Side-chain choices for a minibinder against an Enterococcus VRR-NUC protein

A binder that covers a mixed protein surface must fit its nonpolar side chains while compensating any polar groups it cuts off from water. This site on the VRR-NUC domain-containing protein from Enterococcus posed that problem, with leucines, methionines and aromatic rings lying among hydroxyl groups and exposed backbone.

The target sequence was: MELEKDVESYFKNKVRNKGGLSLKWVSTIRGIPDQLVMFPNGKTVFVEMKRPNGTLRKSQDKMTRTLRNLNQQVYVCYSKKQADMLVKEFQERGYFDASKIT

The starting design, an 83-residue helical minibinder, was: MSPLFVKNVIKAQHEDVKNLLKLAKKSSKSNRKVIVEIVKAILKNLKEIYKDHKKDPAYKKLVKQLKKLMKFAEKVIKLVQAM

The two are predicted to dock like this:
């Protein structure tokens, strides 16, 4: 069973290895995702790290909808496998390509 | 981070912060608090980029632009909090 901090470190390293930047931050507001990712093309996304058996709390679900209504991209990452899938999707969208500016 | 990466981040985050300020003016009190937290997260990342490049002559013009954006983000936080 993967720990949440292991999934977090794995995700951060995968992003960094492809040239992006993922930073952890803490908010006093419940449900704010704990990672903000900046990509070479200028895109920014929020990512919430969970362990594989974790579930989103009701406050996290509400916050995800609020952030999306404020034009933010929000993702949830439950495992190293899902981290790989997210990073592959970001690469396919051109986020790691600095020439594909938003 | 390449110079192009930094340039893209400055442009994109400037637009995002501008748009968040516009959204704040038509948002509830609770959503304005969320907007403040988003801008604080952006500002934190900008500060890390600044820290990493502030002494590198190749980034001198970009670092200057980055500082201006950081000051703008700080101003937006205060403006939204005062709403």
């Amino acid at each position: 069973m993967e720990l949440e901090k292991d999934v977090e470190s794995y995700f951060k390293n995968k992003v960094r290895n492809k040239g992006g930047l993922s930073l952890k931050w803490v908010s006093t507001i419940r449900g704010i995702p704990d990672q903000l990712v900046m990509f070479p093309n200028g895109k920014t996304v929020f990512v919430e790290m969970k362990r594989p058996n974790g579930t989103l709390r009701k406050s996290q679900d509400k916050m995800t909808r609020t952030l999306r209504n404020l034009n933010q991209q929000v993702y949830v990452c439950y495992s190293k496998k899902q981290a790989d899938m997210l990073v592959k999707e970001f690469q396919e969208r051109g986020y790691f390509d600095a020439s594909k500016i938003t | 981070m390449s110079p192009l990466f930094v340039k893209n981040v400055i442009k994109a985050q400037h637009e995002d912060v501008k748009n968040l300020l516009k959204l704040a003016k038509k948002s509830s009190k609770s959503n304005r608090k969320v907007i403040v937290e988003i801008v604080k997260a952006i500002l934190k990342n900008l500060k890390e980029i600044y820290k990493d490049h502030k002494k590198d002559p190749a980034y001198k013009k970009l670092v200057k632009q980055l500082k201006k954006l950081m000051k703008f983000a700080e101003k937006v936080i205060k403006l939204v909090q005062a709403m």

Every structure and binding effect described here was predicted by computation, and none was measured.

The binder's first helix lay against the target segment from Met38 to Gly42 and reached Ala98 and Ile101. Its second helix ran from target Leu70, past Phe46 and Trp25, to Leu21. Each mutant carried one replacement in the binder and was compared with the working design, meaning the best sequence up to that point.

Changing Lys33 to Gly, in the second helix, gave a mutant predicted to bind far more weakly. The lysine had only grazed target Ile29, and the mutant could not be placed reliably on the target. So small a contact hardly explained the loss. More probably glycine, with its flexible backbone, destabilized the helix. Lys33 stayed.

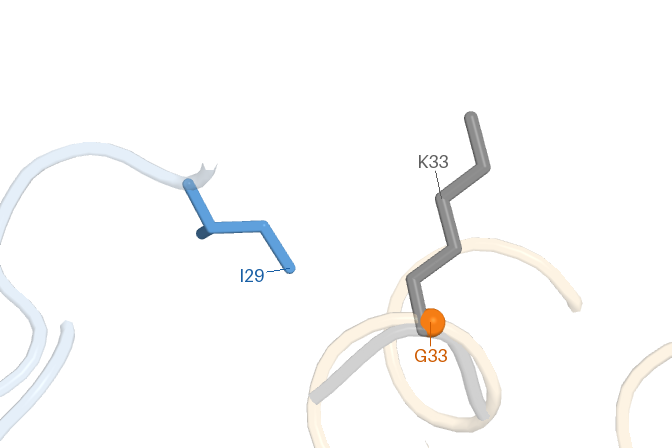
Lys33 to Gly is laid onto the earlier design's pose near target Ile29, with the old side chain in gray, the new residue in orange and the target's residues in blue. Each close-up shows one of several predicted models, with close polar atoms joined by dashes; the text counts only contacts that most of the models share.

Glu37 to Asp, a turn along the same helix, also weakened predicted binding greatly and was dropped. Glutamate had hydrogen-bonded to target Ser27 while resting against Trp25, Ile29 and Ile32. No dependable arrangement emerged for the mutant. Aspartate has the same charge but is one methylene shorter, so lost reach was a plausible cause, as was its poorer fit to a helix.

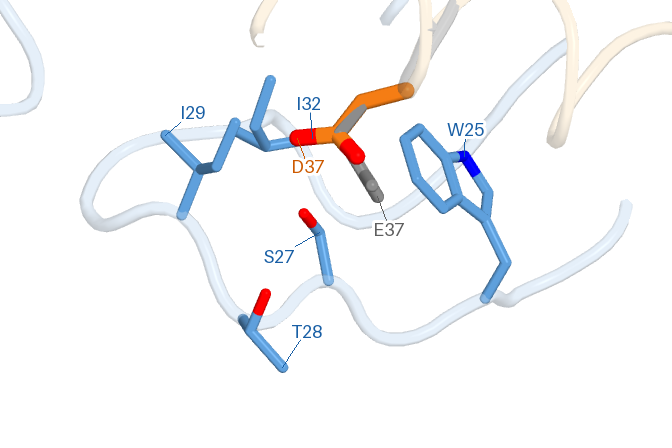
Glu37 to Asp is superimposed on the earlier pose, beside target Trp25, Ser27, Ile29 and Ile32.

With Phe5 to Tyr, in the first helix, the design was predicted to bind much more weakly, so phenylalanine remained. Its ring had nestled among target Gly20, Met38, Phe39 and Pro40. Tyrosine adds a hydroxyl that can be costly to bury, but the mutant's position was too uncertain to show whether this was the trouble.

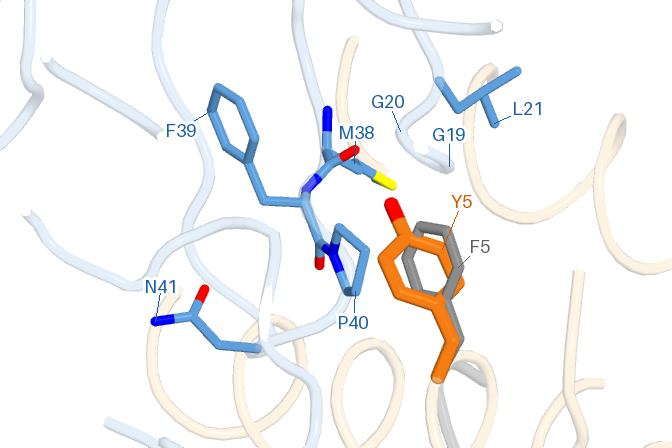
Phe5 to Tyr is overlaid on the earlier pose, among target Gly20, Met38, Phe39 and Pro40.

The Asp52 to Met mutant was predicted to bind more tightly and became the working design. Aspartate, in the second helix, had made no lasting contact with the target, whereas methionine lay against Leu21 on a target strand. A flexible, nonpolar side chain probably extended the hydrophobic interface in a way that a short, charged one could not.

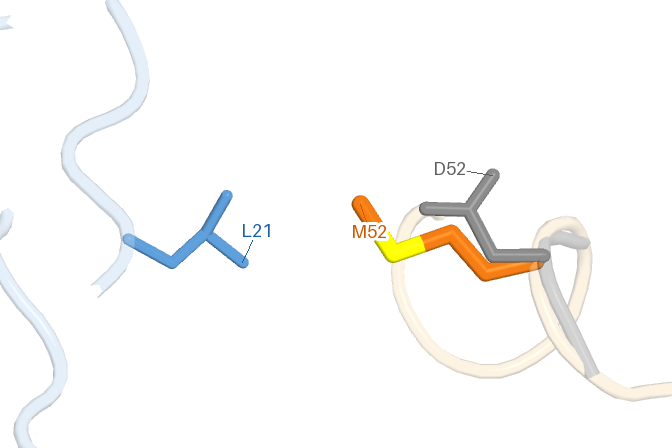
Asp52 to Met is shown beside target Leu21.

Ile35 to Trp caused a large fall in predicted binding and was set aside. The isoleucine, in the second helix, had touched Leu70 on a target helix, and the mutant had no trustworthy bound position. The bulky indole may have been too large for the space between the helices.

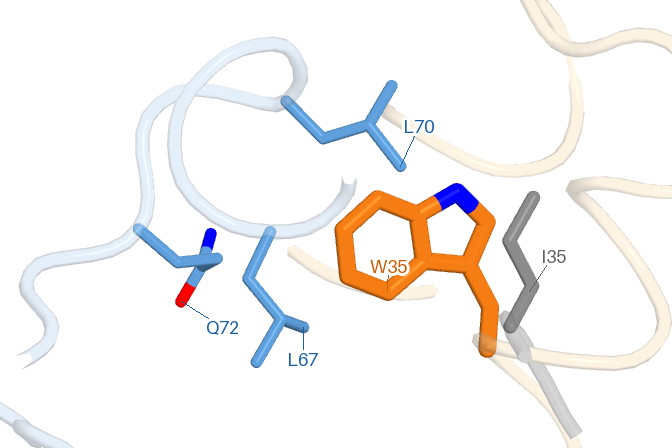
Ile35 to Trp appears with target Leu67, Leu70 and Gln72.

Phe5 to Tyr, now made with Met52 present, was predicted to bind about as tightly as the working design. Tyrosine retained the ring's contacts with target Gly20, Met38, Phe39 and Pro40 and added hydrogen bonds to the backbone of target Leu21 and Met38. Those bonds may only have repaid the cost of removing the hydroxyl from water. The replacement was not adopted.

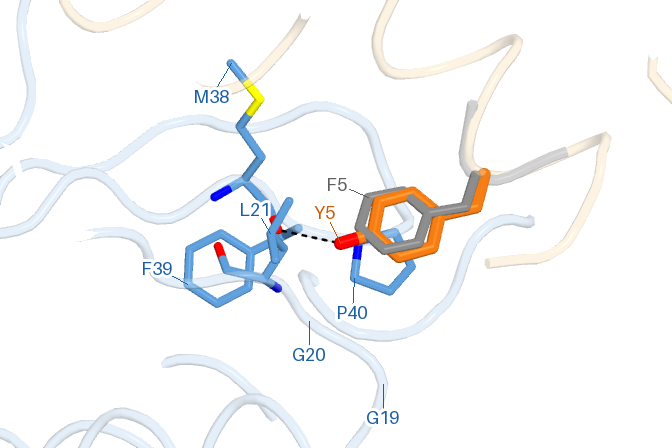
Phe5 to Tyr is drawn with target Gly20, Leu21, Met38, Phe39 and Pro40.

Changing Phe5 to Leu weakened predicted binding, and Phe5 was kept. Of the ring's target partners, leucine reached only Pro40. Elsewhere, binder Met1 gained a contact with target Leu21, but binder Asn8, Val9 and Asp16 lost touch with target Asn41, Met38 and Gln72, respectively. The broad ring apparently helped seat the whole first helix.

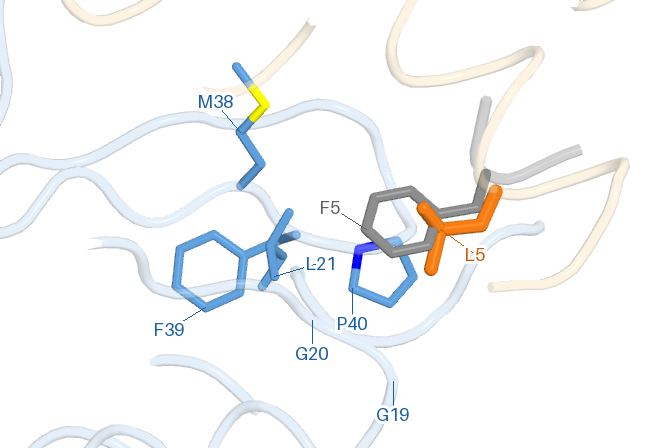
Phe5 to Leu is seen near target Gly20, Leu21, Met38, Phe39 and Pro40.

Gln13 to Asn, in the first helix, tightened predicted binding and was carried forward. In the working design, glutamine had touched target Met38 and hydrogen-bonded to Thr44 and the backbone of Gly42. Asparagine retained only the bond to target Thr44, so the contacts alone did not explain the gain. Perhaps the shorter amide gave up less freedom of motion on binding.

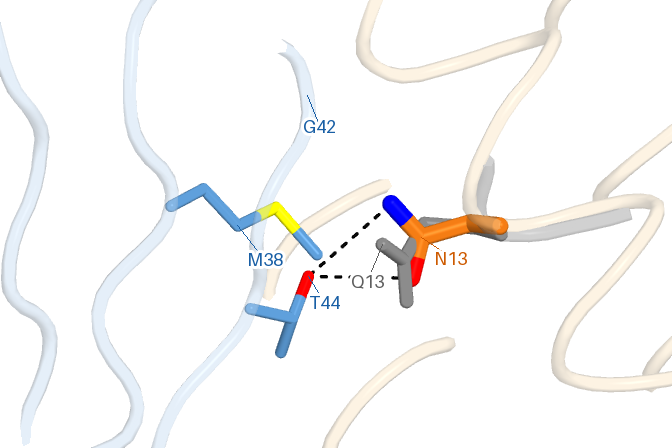
Gln13 to Asn is shown with target Met38, Gly42 and Thr44.

Leu4 to Ile left predicted binding essentially unchanged, and leucine stayed. Both isomers, near the start of the first helix, rested against target Ala98. That small nonpolar contact seemed indifferent to where the side chain branched.

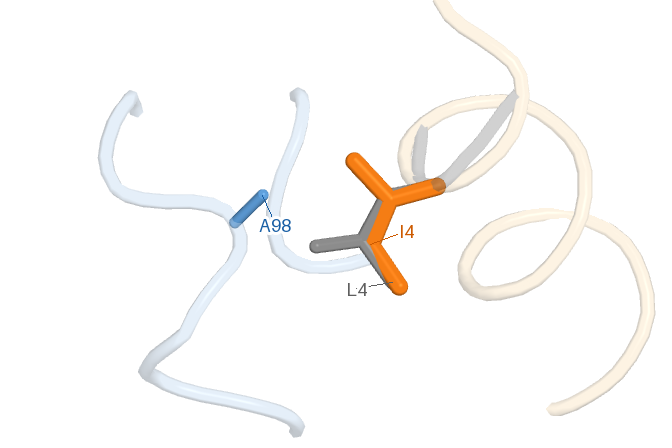
Leu4 to Ile appears next to target Ala98.

The Glu37 to Gln mutant was predicted to bind about equally well and was not retained. In this working design, glutamate hydrogen-bonded to target Ser27 and touched Ile29 and Ile32. Glutamine preserved those contacts, leaned on target Trp25 and added hydrogen bonds to Thr28, including its backbone, without net benefit. Together with the aspartate result, this suggested that length mattered more here than charge.

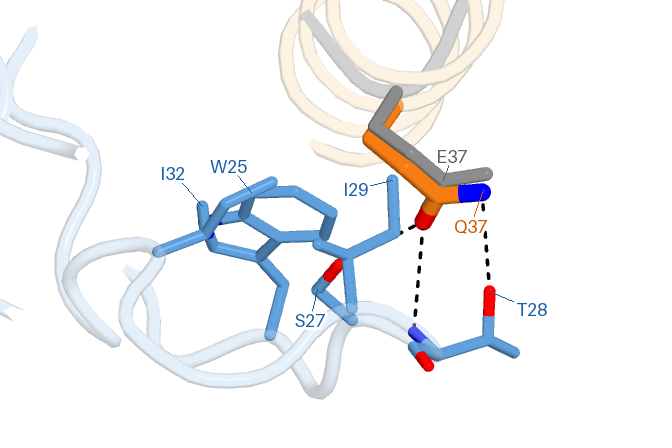
Glu37 to Gln is drawn among target Trp25, Ser27, Thr28, Ile29 and Ile32.

With Lys44 to Leu, in the second helix, the binder was predicted to bind more weakly, and the replacement was discarded. Lysine had lain against target Trp25 and hydrogen-bonded to the backbone of target Lys24. Leucine still met the tryptophan, but its side chain cannot donate a hydrogen bond, which probably accounted for the loss.

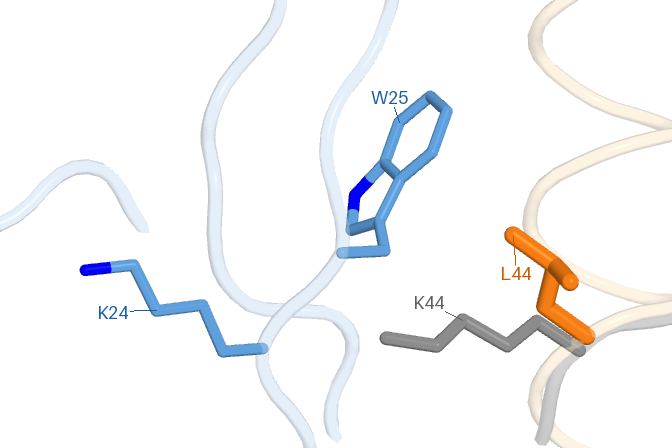
Lys44 to Leu is shown beside target Lys24 and Trp25.

Predicted binding dropped sharply for Asn8 to Leu, so asparagine stayed. From the first helix, its amide had bridged the backbones of target Pro40 and Ala98 while touching Asn41 and Ile101. The mutant yielded no credible complex. Leucine is similar in size but nonpolar, and would presumably have left those backbone groups without a partner.

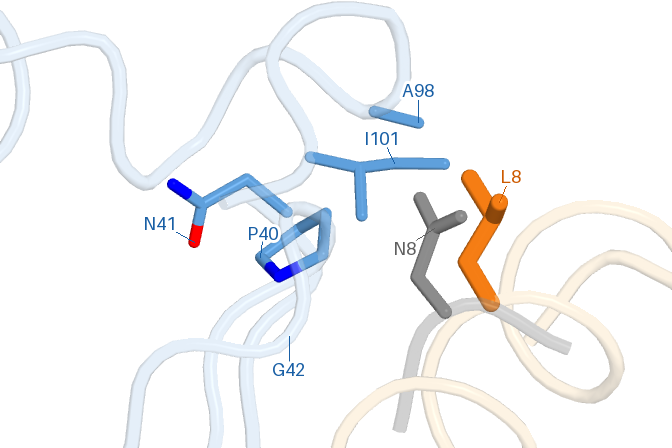
Asn8 to Leu appears with target Pro40, Asn41, Gly42, Ala98 and Ile101.

Glu48 to Gly gave a mutant predicted to bind more weakly, which was not kept. Glutamate, in the second helix, had rested on target Leu23, and glycine made no steady contact. Even a charged side chain offers methylenes to a nonpolar neighbor. Losing these, loosening the helix, or both could have caused the decline.

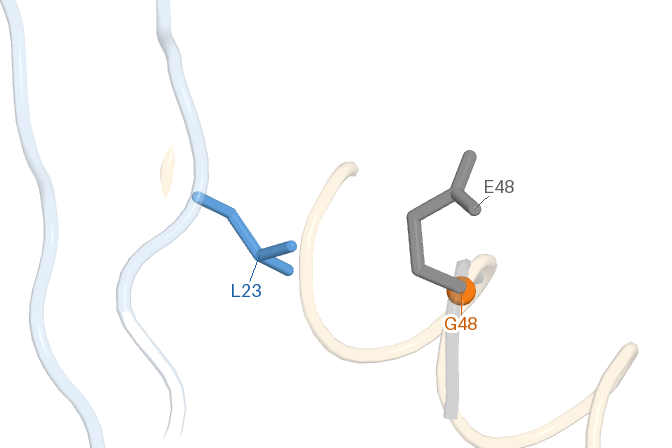
Glu48 to Gly is seen near target Leu23.

The Lys44 to His mutant was predicted to bind more tightly and became the working design. Like lysine, histidine hydrogen-bonded to the backbone of target Lys24 and touched Trp25, so no new partner explained the improvement. Its rigid aromatic ring may have suited the indole better while preserving the polar contact that leucine had lacked.

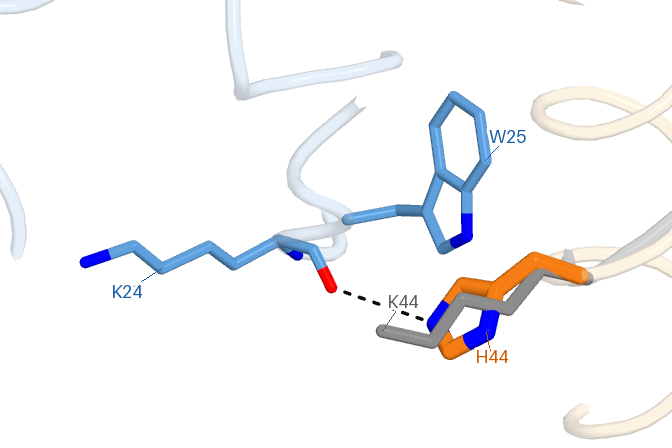
Lys44 to His is drawn with target Lys24 and Trp25.

Phe5 to Tyr, made in the design carrying Asn13, His44 and Met52, weakened predicted binding and was rejected. Tyrosine again kept the ring's contacts and hydrogen-bonded to the backbone of target Leu21 and Met38. These contacts did not explain why the outcome differed from the previous attempt. The effect seemed to depend on the surrounding sequence, although tyrosine had improved none of the designs that received it.

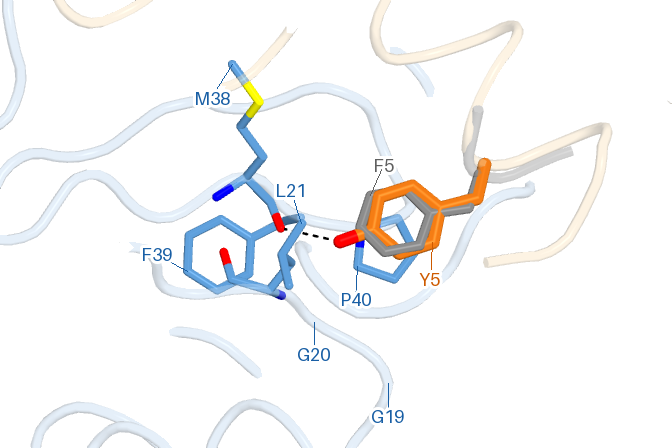
Phe5 to Tyr is shown among target Gly20, Leu21, Met38, Phe39 and Pro40.

Leu46 to Phe, in the second helix, made little difference to predicted binding, and leucine remained. It had only brushed target Met38, against which phenylalanine settled more fully. Meanwhile binder Lys11 lost its contact with target Ile101, so the gain and loss may have offset each other.

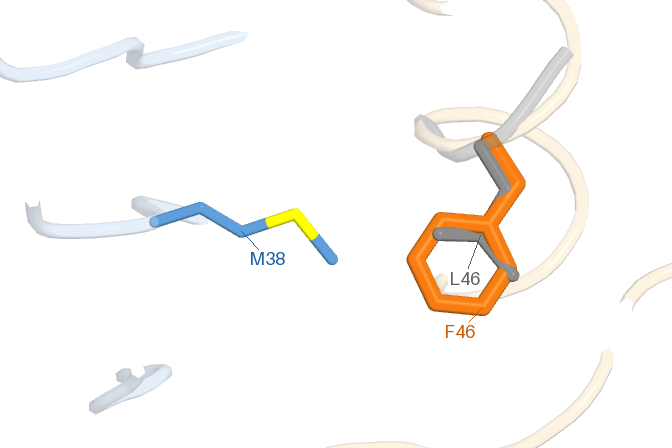
Leu46 to Phe appears beside target Met38.

For Val9 to Ile, predicted binding was about level, and the working design stood. Valine, in the first helix, touched target Met38, and isoleucine reached target Gly42 as well. There seemed to be room for an extra carbon but little reward for it.

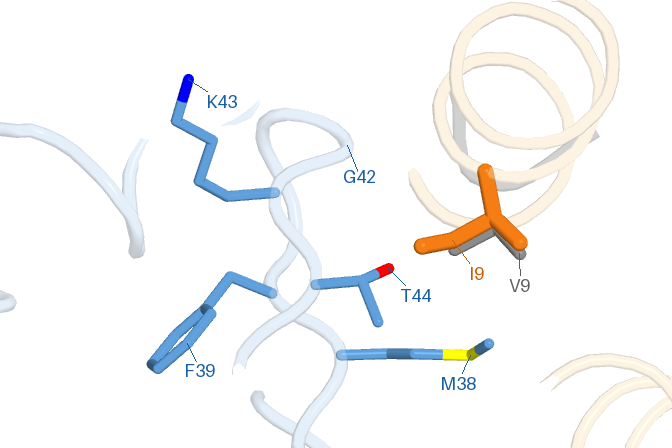
Val9 to Ile is drawn near target Met38, Phe39, Gly42 and Thr44.

Lys33 to Leu had no appreciable effect on predicted binding and was not taken up. Leucine, like lysine, made only glancing contact with target Ile29. Both residues favor helices, which supported the inference that glycine had done its harm through the backbone more than through the loss of charge.

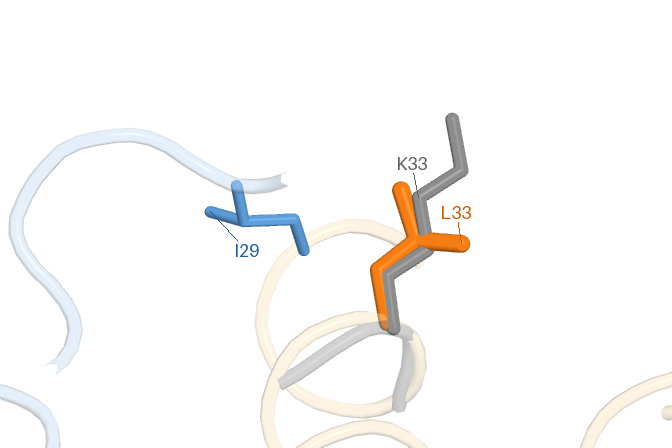
Lys33 to Leu is shown near target Ile29.

The best design overall combined Gln13 to Asn, Lys44 to His and Asp52 to Met, and was predicted to bind far more tightly than the starting design.

Its sequence was: MSPLFVKNVIKANHEDVKNLLKLAKKSSKSNRKVIVEIVKAILHNLKEIYKMHKKDPAYKKLVKQLKKLMKFAEKVIKLVQAM

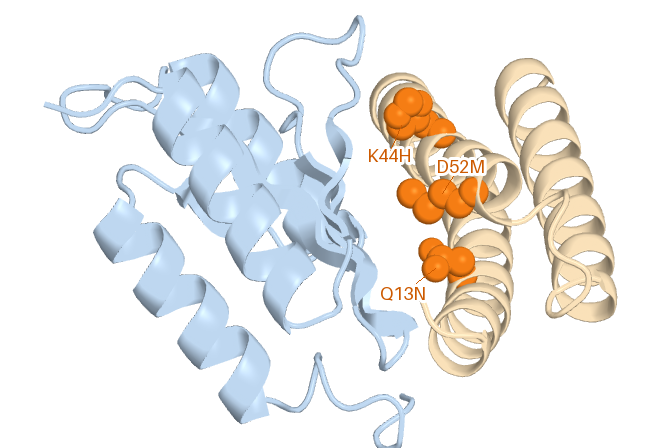
The whole final complex is shown with the target in pale blue, the binder in pale orange and the side chains that differ from the start as orange spheres.

On the binder's first helix, the predictions favored phenylalanine at position 5 against target Gly20 and Met38 to Pro40, asparagine at position 8 to bridge the backbone of the target's loops, and a short amide at position 13 for target Thr44. On the second helix they favored the reach of glutamate or glutamine at position 37 for target Ser27, histidine at position 44 for target Trp25 and the Lys24 backbone, a side chain at position 48 able to cover target Leu23, and nonpolar methionine at position 52 for target Leu21. Binder Val34, Ile35, Ile38 and Ala41 covered the hydrophobic stretch from target Leu70 to Phe46, and binder Asn45 bonded to the backbone of target Leu36, although of these only Ile35 was varied.

The predictions disfavored glycine at binder positions 33 and 48, tryptophan at 35, a shortened acid at 37, leucine or tyrosine at 5, and leucine in place of the backbone-bonding residues at 8 and 44. Positions 4, 9, 33 and 46 tolerated the larger or similarly sized nonpolar residues tried there, without gain. Overall, the predictions favored side chains that matched the target's nonpolar surface in size and preserved the backbone hydrogen bonds from positions 8 and 44, while extra contacts alone were no assurance of improvement.